Computed sequence changes in a nanobody against a bacterial rhodanese: the contact surface residue by residue

The site considered here poses a mixed chemical problem. On this bacterial rhodanese, greasy side chains (V20, M28, L81, P82, L107 and V109) lie among charged ones (K24, E27, D31, K33 and D80), so a binder has to cover the first group while answering the charges of the second. The binder is a nanobody, a single antibody domain that reaches its target mainly through three loops, CDR1, CDR2 and CDR3. Both the structures and the effects on binding described below are computed by a structure prediction model; nothing here has been measured. Residues are numbered sequentially along each chain as shown, not by an antibody scheme.

Target, bacterial rhodanese (possibly one domain of it): MEILTSKQMVALAKQDIQEVDVNKANEMIKDSKTLIVDVREPGEFAEGHIAGAVNVPRGVLEFKLDPENSKELEHLQKKDLPMLVYCRSGSRSALAVQSIQKLGYSLAVSMIGGMEQWSKDGLPATCK

Starting nanobody: EVQLVESGGGLVQAGGSLRLSCVASGITSSDLNMAWYRQPPGNERDWVATILLDLEFYADSVKGRFTVSRDNAKNTLYLQMNSLEPEDTATYYCWDARRRIWGQGTLVTVSS

Computed backbone of the complex, before any changes:
Amino acid sequence: MEILTSKQMVALAKQDIQEVDVNKANEMIKDSKTLIVDVREPGEFAEGHIAGAVNVPRGVLEFKLDPENSKELEHLQKKDLPMLVYCRSGSRSALAVQSIQKLGYSLAVSMIGGMEQWSKDGLPATCK
Amino acid sequence: EVQLVESGGGLVQAGGSLRLSCVASGITSSDLNMAWYRQPPGNERDWVATILLDLEFYADSVKGRFTVSRDNAKNTLYLQMNSLEPEDTATYYCWDARRRIWGQGTLVTVSS
């Protein structure tokens, strides 16, 4: 079994997924049907996030998005809608998208640079 | 009011190619998220491909063989189908994700 670093795991995940930069992500979310998932921890989310995002921490994501396991987030379980998945810097969200594609979320994309790049570029955020 | 009309289906031999068109008519023409689905005889409707902005998504069964594209000036979504197999036989439907509407479908039959 080959032992990988976390950086190598993320790089492999990025080969399996589609990614968007923050400008493309901002365009995607102008469509009110685009689902937005923040996979950071609740404390990170509370300090500022993309308007309309739902916080689903990486550690529970697959269970919250599996309708066989949970009905709590039924509004996010729309596999025919695009889903923007982001974290702080793009690493957790790349792993997240790789994982949930196996649950049928084929239209999920990871945001390159995460909330850090979003904020650096001056794009709007909310604490609500 | 948006209406979707598919065309381009027909009978083709295995290994052949077809190009499907889906013309969108109605109020708005600049939809960002449109898709192709197909319903094989006696089966459920299966996702084939989606175009979102300039991003293209494909089901594993068609990846490398099918190409989705869009001509915004003509309000037309295309599906180029190459290397067709008998398993691709289905009625193909265009889908507008924002409005959640289907076209009427166009039948593709791939003979061996």
């Amino acid at each position: 079994m080959e032992i990988l670093t976390s950086k190598q795991m993320v790089a492999l995940a990025k080969q399996d997924i589609q990614e968007v930069d923050v400008n493309k992500a901002n365009e995607m979310i102008k469509d009110s049907k685009t689902l937005i998932v923040d996979v950071r921890e609740p404390g990170e989310f509370a300090e500022g996030h993309i308007a309309g995002a739902v916080n689903v921490p990486r550690g529970v994501l697959e269970f919250k998005l599996d309708p066989e396991n949970s009905k709590e987030l039924e509004h996010l379980q729309k596999k025919d809608l695009p889903m923007l998945v982001y974290c702080r810097s793009g690493s957790r969200s790349a792993l997240a998208v790789q994982s949930i594609q196996k649950l049928g979320y084929s239209l999920a994309v990871s945001m390159i640079g995460g909330m850090e790049q979003w904020s650096k570029d001056g794009l709007p955020a909310t604490c609500k | 009011e948006v209406q979707l009309v598919e065309s381009g289906g027909g009978l083709v031999q295995a290994g052949g190619s077809l190009r499907l068109s889906c013309v969108a008519s109605g109020i708005t023409s600049s939809d960002l998220n449109m898709a192709w689905y197909r319903q094989p005889p006696g089966n459920e409707r299966d996702w084939v491909a989606t175009i979102l902005l300039d991003l293209e998504f494909y089901a594993d069964s068609v990846k490398g063989r099918f190409t989705v594209s869009r001509d915004n000036a003509k309000n037309t979504l295309y599906l180029q189908m190459n290397s067709l197999e008998p398993e691709d036989t289905a009625t193909y439907y265009c889908w507008d994700a924002r409005r959640r509407i289907w076209g009427q479908g166009t039948l593709v039959t791939v003979s061996s």

In the starting design, CDR2 covers much of the site. T50 and F57 meet target L107, F57 also reaches Q18 and V109, L52 and L53 lie near M28, and D54 pairs with K24. The backbone of E56 hydrogen-bonds to target Q18. In CDR3, R98 pairs with target D31 and R100 with D80. CDR1 contributes N33, beside P82, and framework W47 rests on S106 and L107. Each variant below is compared with the incumbent, the best design at that point.

The first variant carries N33M in CDR1. N33 touches target P82 with a short, polar side chain. The change is expected to help, and M33 joins the incumbent. The methionine still rests on P82, and a likely reason for the gain is that a longer, greasier side chain suits proline better than an amide does. One feature looks less favorable: binder R100 now lies close to target K33, which has the same charge.

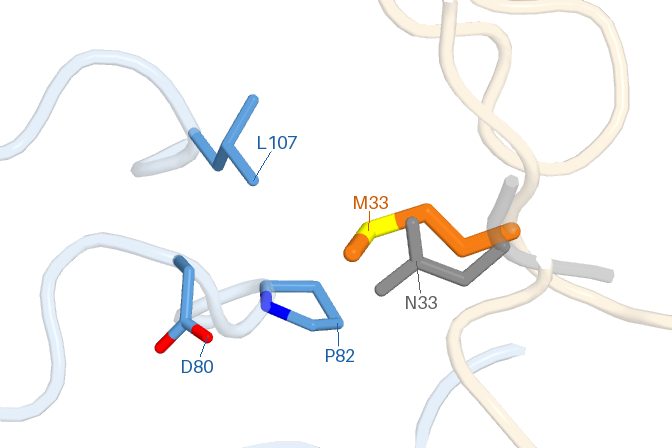
The N33M change in CDR1 near target D80, P82 and L107, with the old side chain in gray, the new one in orange and the target's residues in blue. Here and below, any dashes link polar atoms that lie close in one sampled model; the text follows the consensus of the predictions, so the two can differ.

The next variant makes the change L53V in CDR2. In the incumbent, L53 lies along target K24 and E27, where the carbon-rich parts of those side chains can meet it. Predicted affinity falls sharply, and the incumbent stands. The model finds no pose it can trust for V53, so there are no new contacts to read. Valine is shorter than leucine, and lost reach is a plausible cause.

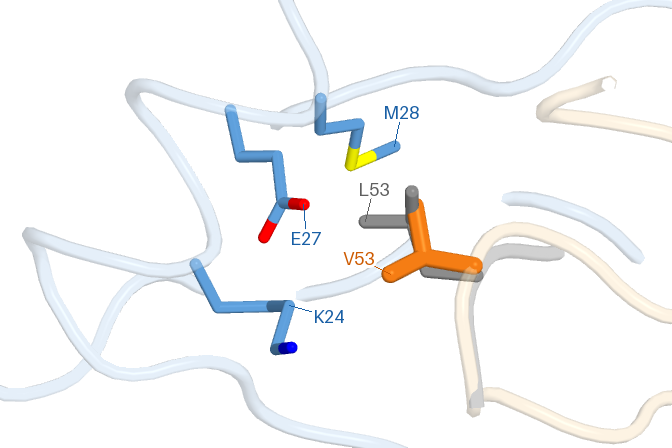
The L53V change in CDR2, with target K24, E27 and M28.

T50D alters the start of CDR2, where T50 sits against target L107. This change is predicted to be strongly damaging and is not kept. No dependable placement emerges for D50. The probable difficulty is a negative charge set against a leucine, which offers it no partner.

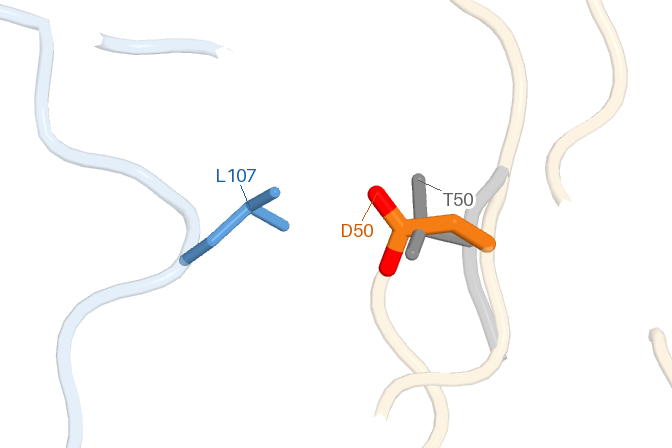
The T50D change, laid onto the earlier design's pose, beside target L107.

The same threonine is next replaced by a large aromatic, T50F, again facing target L107. Here the new side chain is greasy, like its neighbor. Even so, predicted affinity drops by a large margin and T50 is retained. The pose of F50 is unreliable. Since phenylalanine matches leucine in polarity, its much greater size is the likelier problem.

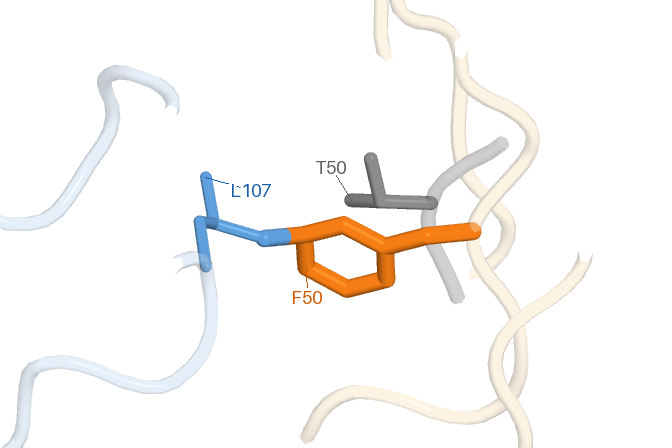
The T50F change in CDR2, with target L107.

Two changes in CDR2 then come together, D54E and F57Y. D54 forms a salt bridge with target K24, while F57 covers Q18, L107 and V109. Glutamate keeps the negative charge on a longer side chain, and tyrosine keeps the ring but adds a hydroxyl. The pair is expected to hurt badly, and neither change is carried forward. Neither new residue is placed with confidence, and this variant alone cannot say which change is responsible.

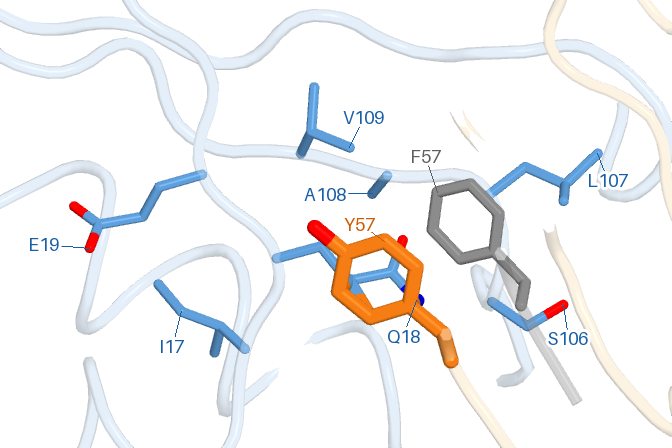
The F57Y change, from the variant that also carries D54E, near target Q18, L107 and V109.

D54I tests the acidic position by itself, replacing the partner of target K24 with a greasy side chain of moderate size. Predicted affinity falls steeply, so D54 stays. I54 has no trustworthy pose. The simplest inference is that the lysine loses its opposite charge and isoleucine has nothing equivalent to offer.

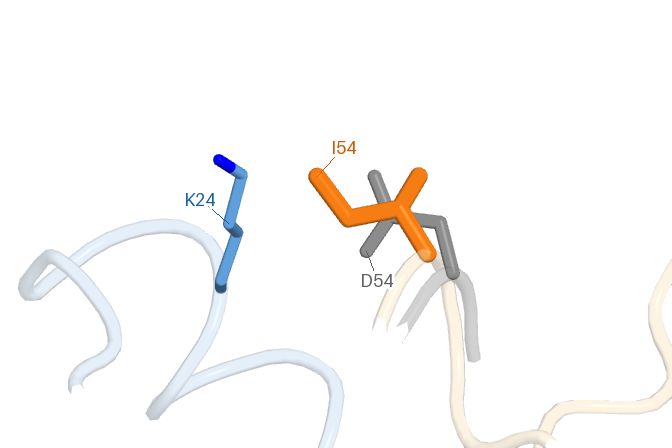
The D54I change in CDR2, with target K24.

A further variant returns to position 50 with T50I. Isoleucine resembles threonine in its branched shape, but is somewhat larger and has no hydroxyl; the residue it replaces touches target L107. The change is predicted to be severely damaging and the incumbent is unchanged. Again the model offers no firm pose. The listed contact with L107 does not explain why so modest a change costs so much, though the result fits a position with little room for anything larger than threonine.

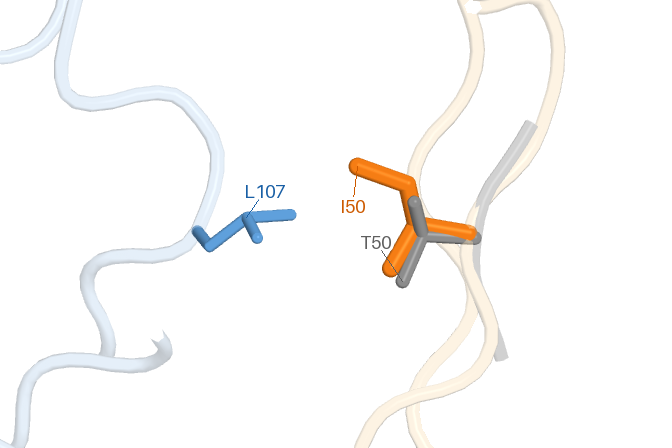
The T50I change, laid onto the earlier design's pose, beside target L107.

D54H and L55R are then made together in CDR2. D54 holds its salt bridge with target K24, and its neighbor L55 lies on V20. The variant is expected to bind far less well, and both original residues remain. Neither H54 nor R55 is confidently positioned. Histidine lacks the negative charge that K24 pairs with, and arginine brings a positive charge to a valine, so either change could contribute; their shares cannot be separated.

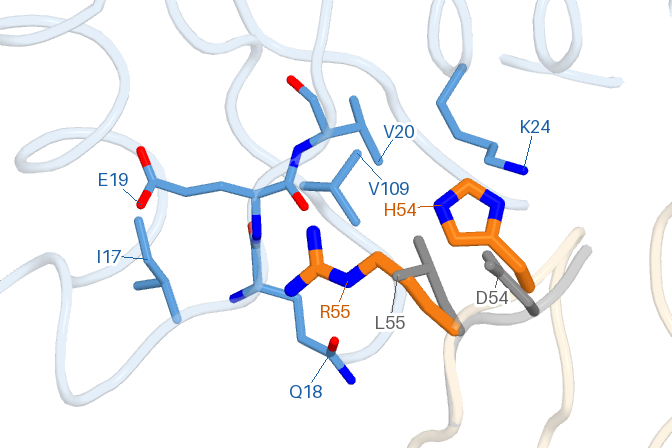
The D54H and L55R changes, laid onto the earlier design's pose, near target V20 and K24.

At position 53, L53D puts an acid where leucine rests on target K24 and E27. One of these neighbors is positive and the other negative, so the charge could be drawn to one and repelled by the other. Predicted affinity falls by a wide margin, and L53 is kept. No reliable contacts are available for D53. Aspartate, like valine, gives up some of leucine's greasy reach, which may be the common cause.

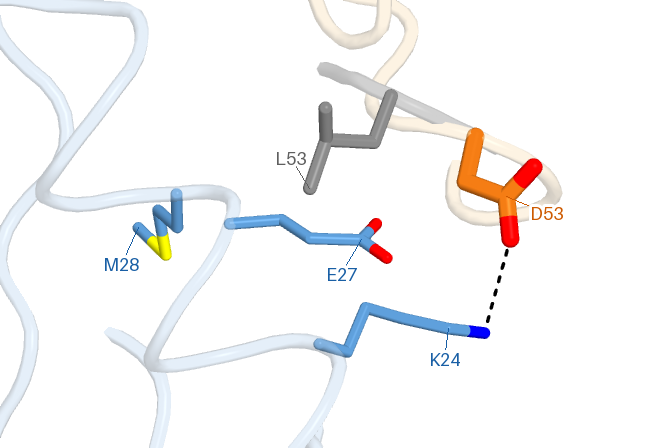
The L53D change in CDR2, with target K24, E27 and M28.

L53P is tried at the same place, against the same K24 and E27 of the target. Proline is greasy but compact, and it stiffens the backbone. This too is predicted to be highly damaging, leaving the incumbent as it was. The pose is not dependable. Proline covers less than leucine, as valine and aspartate do, and its rigidity may add to the cost by disturbing the loop.

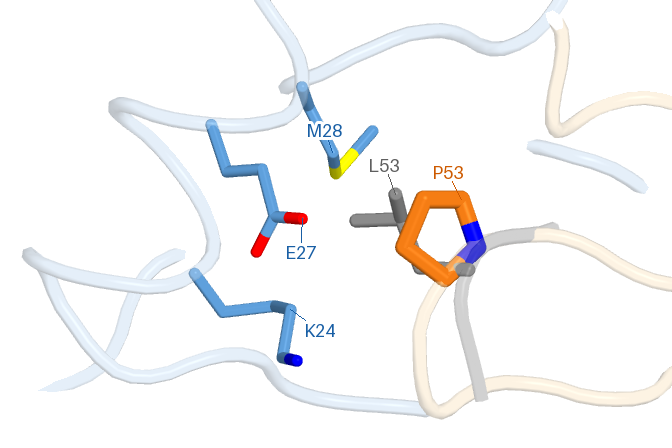
The L53P change, laid onto the earlier design's pose, with target K24, E27 and M28.

F57E, near the end of CDR2, replaces an aromatic ring with an acid. F57 spans target Q18, L107 and V109, a mostly greasy surface. The change is expected to hurt greatly and is dropped. E57 has no credible placement. A charged side chain is a poor substitute for a ring against leucine and valine, which probably accounts for much of the loss.

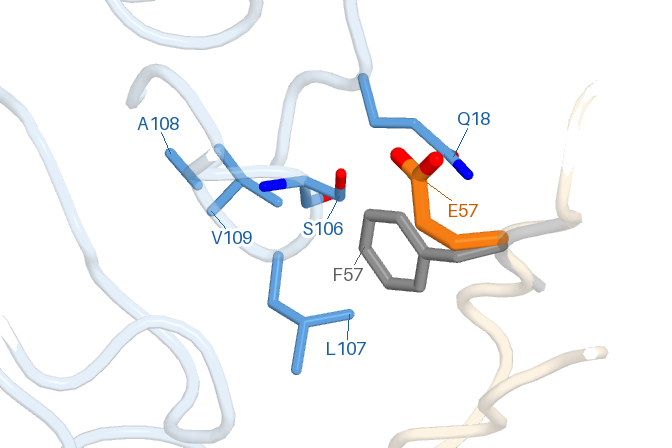
The F57E change, laid onto the earlier design's pose, near target Q18, L107 and V109.

L55V is a gentler change, from one greasy side chain to a shorter one, at the CDR2 position that meets target V20. Predicted affinity falls, clearly but less drastically than in the variants at neighboring positions 53 and 54, and L55 is retained. The model does not settle on a sound pose for V55. Reduced reach toward V20 is the likely reason.

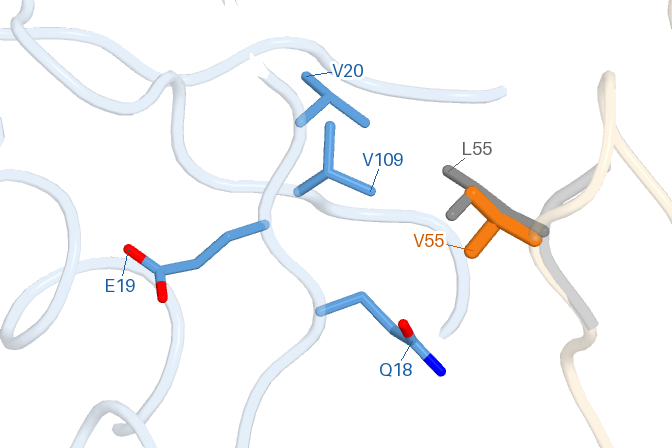
The L55V change in CDR2, near target Q18, V20 and V109.

Attention moves to CDR3 with A97L. A97 makes only marginal contact with target K33, so its small methyl group leaves most of the nearby surface uncovered. The change is predicted to be strongly advantageous, and L97 enters the incumbent alongside M33. The leucine now lies against K33, L81 and P82. A larger greasy side chain covering a leucine and a proline is a natural explanation.

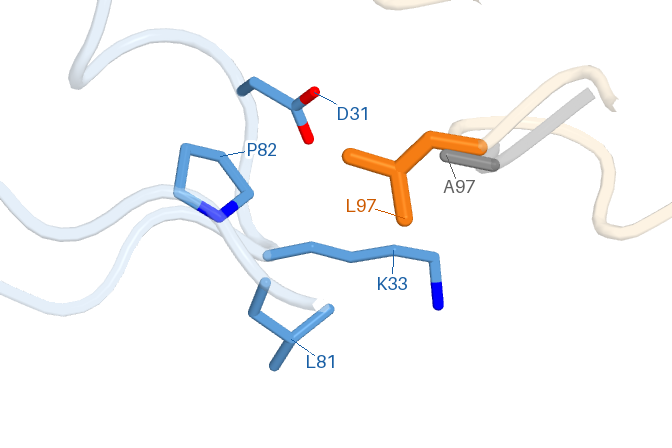
The A97L change in CDR3, with target K33, L81 and P82.

F57Y now appears without a companion, in the incumbent that carries M33 and L97. F57 still covers target Q18, L107 and V109, and the change amounts to one added hydroxyl. Predicted affinity falls heavily, and F57 stays. Y57 is not placed with any certainty. The hydroxyl probably sits poorly in greasy surroundings. Since F57Y alone is this costly, it could account for the earlier loss with D54E, whose own effect remains unresolved.

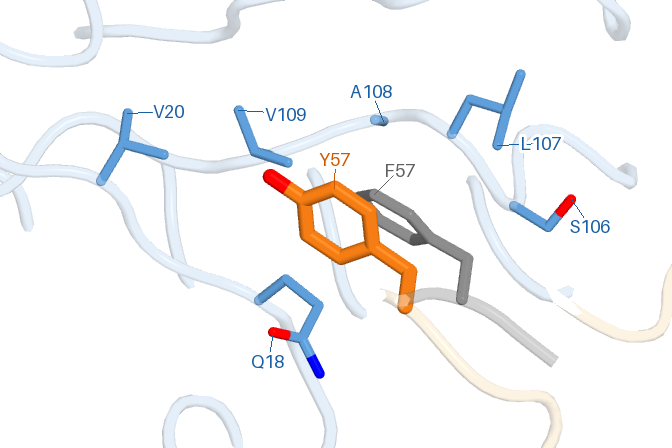
The F57Y change on its own, near target Q18, L107 and V109.

L97F asks whether an aromatic ring can replace the leucine that rests on target K33, L81 and P82. The change is expected to hurt substantially, and L97 is kept. F97 still meets L81 and P82 but no longer K33. The ring's different shape may fit less well here, yet the loss of one contact seems too small to explain so large a drop.

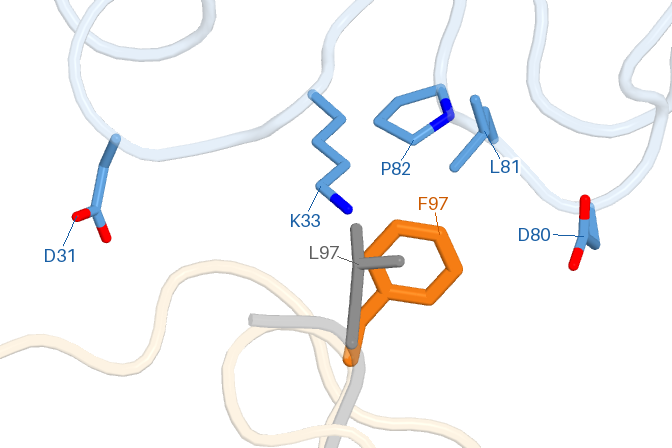
The L97F change in CDR3, with target K33, L81 and P82.

Another variant joins L52F in CDR2 to R100E in CDR3. L52 lies on target M28, while R100 sits against K33 despite their shared positive charge. The pair is predicted to be advantageous, and both changes are adopted. F52 now covers M28, D31 and P82, and E100 forms a salt bridge with K33. Replacing a like charge with an opposite one is a plausible source of gain, as is the broader ring, but the two are not tested apart. Elsewhere, M33 gains contact with K33, L55 with M28, and R98 pairs with D31, while L97 gives up K33 and P82.

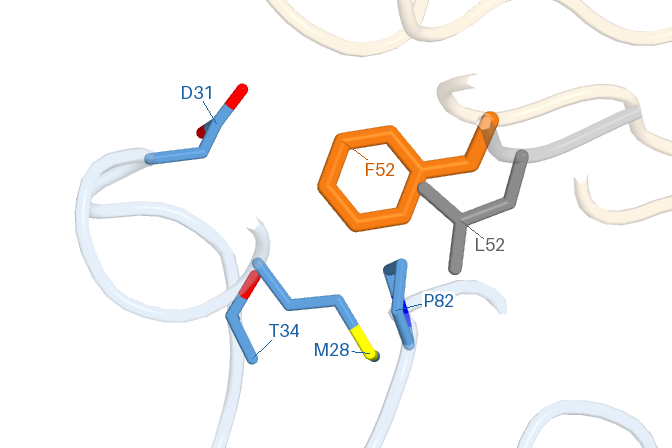
The L52F change, from the variant that also carries R100E, near target M28, D31 and P82.

This last variant is the best design overall. It differs from the start by N33M, L52F, A97L and R100E, and its predicted affinity is far higher than that of the starting nanobody, with an interface the model places confidently.

Final nanobody: EVQLVESGGGLVQAGGSLRLSCVASGITSSDLMMAWYRQPPGNERDWVATIFLDLEFYADSVKGRFTVSRDNAKNTLYLQMNSLEPEDTATYYCWDLRREIWGQGTLVTVSS

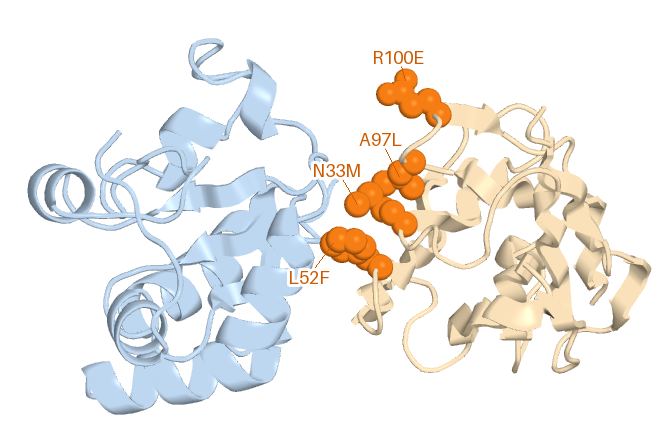
The whole final complex, with the target in pale blue, the binder in pale orange and the side chains that differ from the start as orange spheres.

For this face of rhodanese, the predictions favor a binder whose CDR2 is greasy along most of its length but keeps one acid in place. Position 57 calls for phenylalanine over Q18, L107 and V109; both a hydroxyl on the ring and an acid in its place are costly. Position 53 favors leucine over valine, aspartate or proline, and position 55 favors leucine over valine, with arginine there tested only alongside another change. Position 50 is best left as threonine, since an acid, a large ring and even isoleucine all fare badly beside L107. At position 54, aspartate answers K24. Isoleucine is a poor replacement, while glutamate and histidine were seen only in combination, so their own effects stay open.

Around P82 and K33, the predictions favor more greasy cover and better-matched charge. Methionine at position 33 improves on asparagine, and leucine at 97 improves greatly on alanine, whereas phenylalanine at 97 does not suit. That leucine was tested while R100 was still present, and its contacts thin out in the final design, so its present contribution is less certain. Phenylalanine at 52 and glutamate at 100 help as a pair, with the credit undivided. The glutamate's pairing with K33 agrees with simple charge matching, as does R98 with D31, though R98 was never varied. What the predictions advise against is shortening the leucines of CDR2, placing charge or extra polarity on its greasy contacts, and assuming that a larger side chain will always cover more.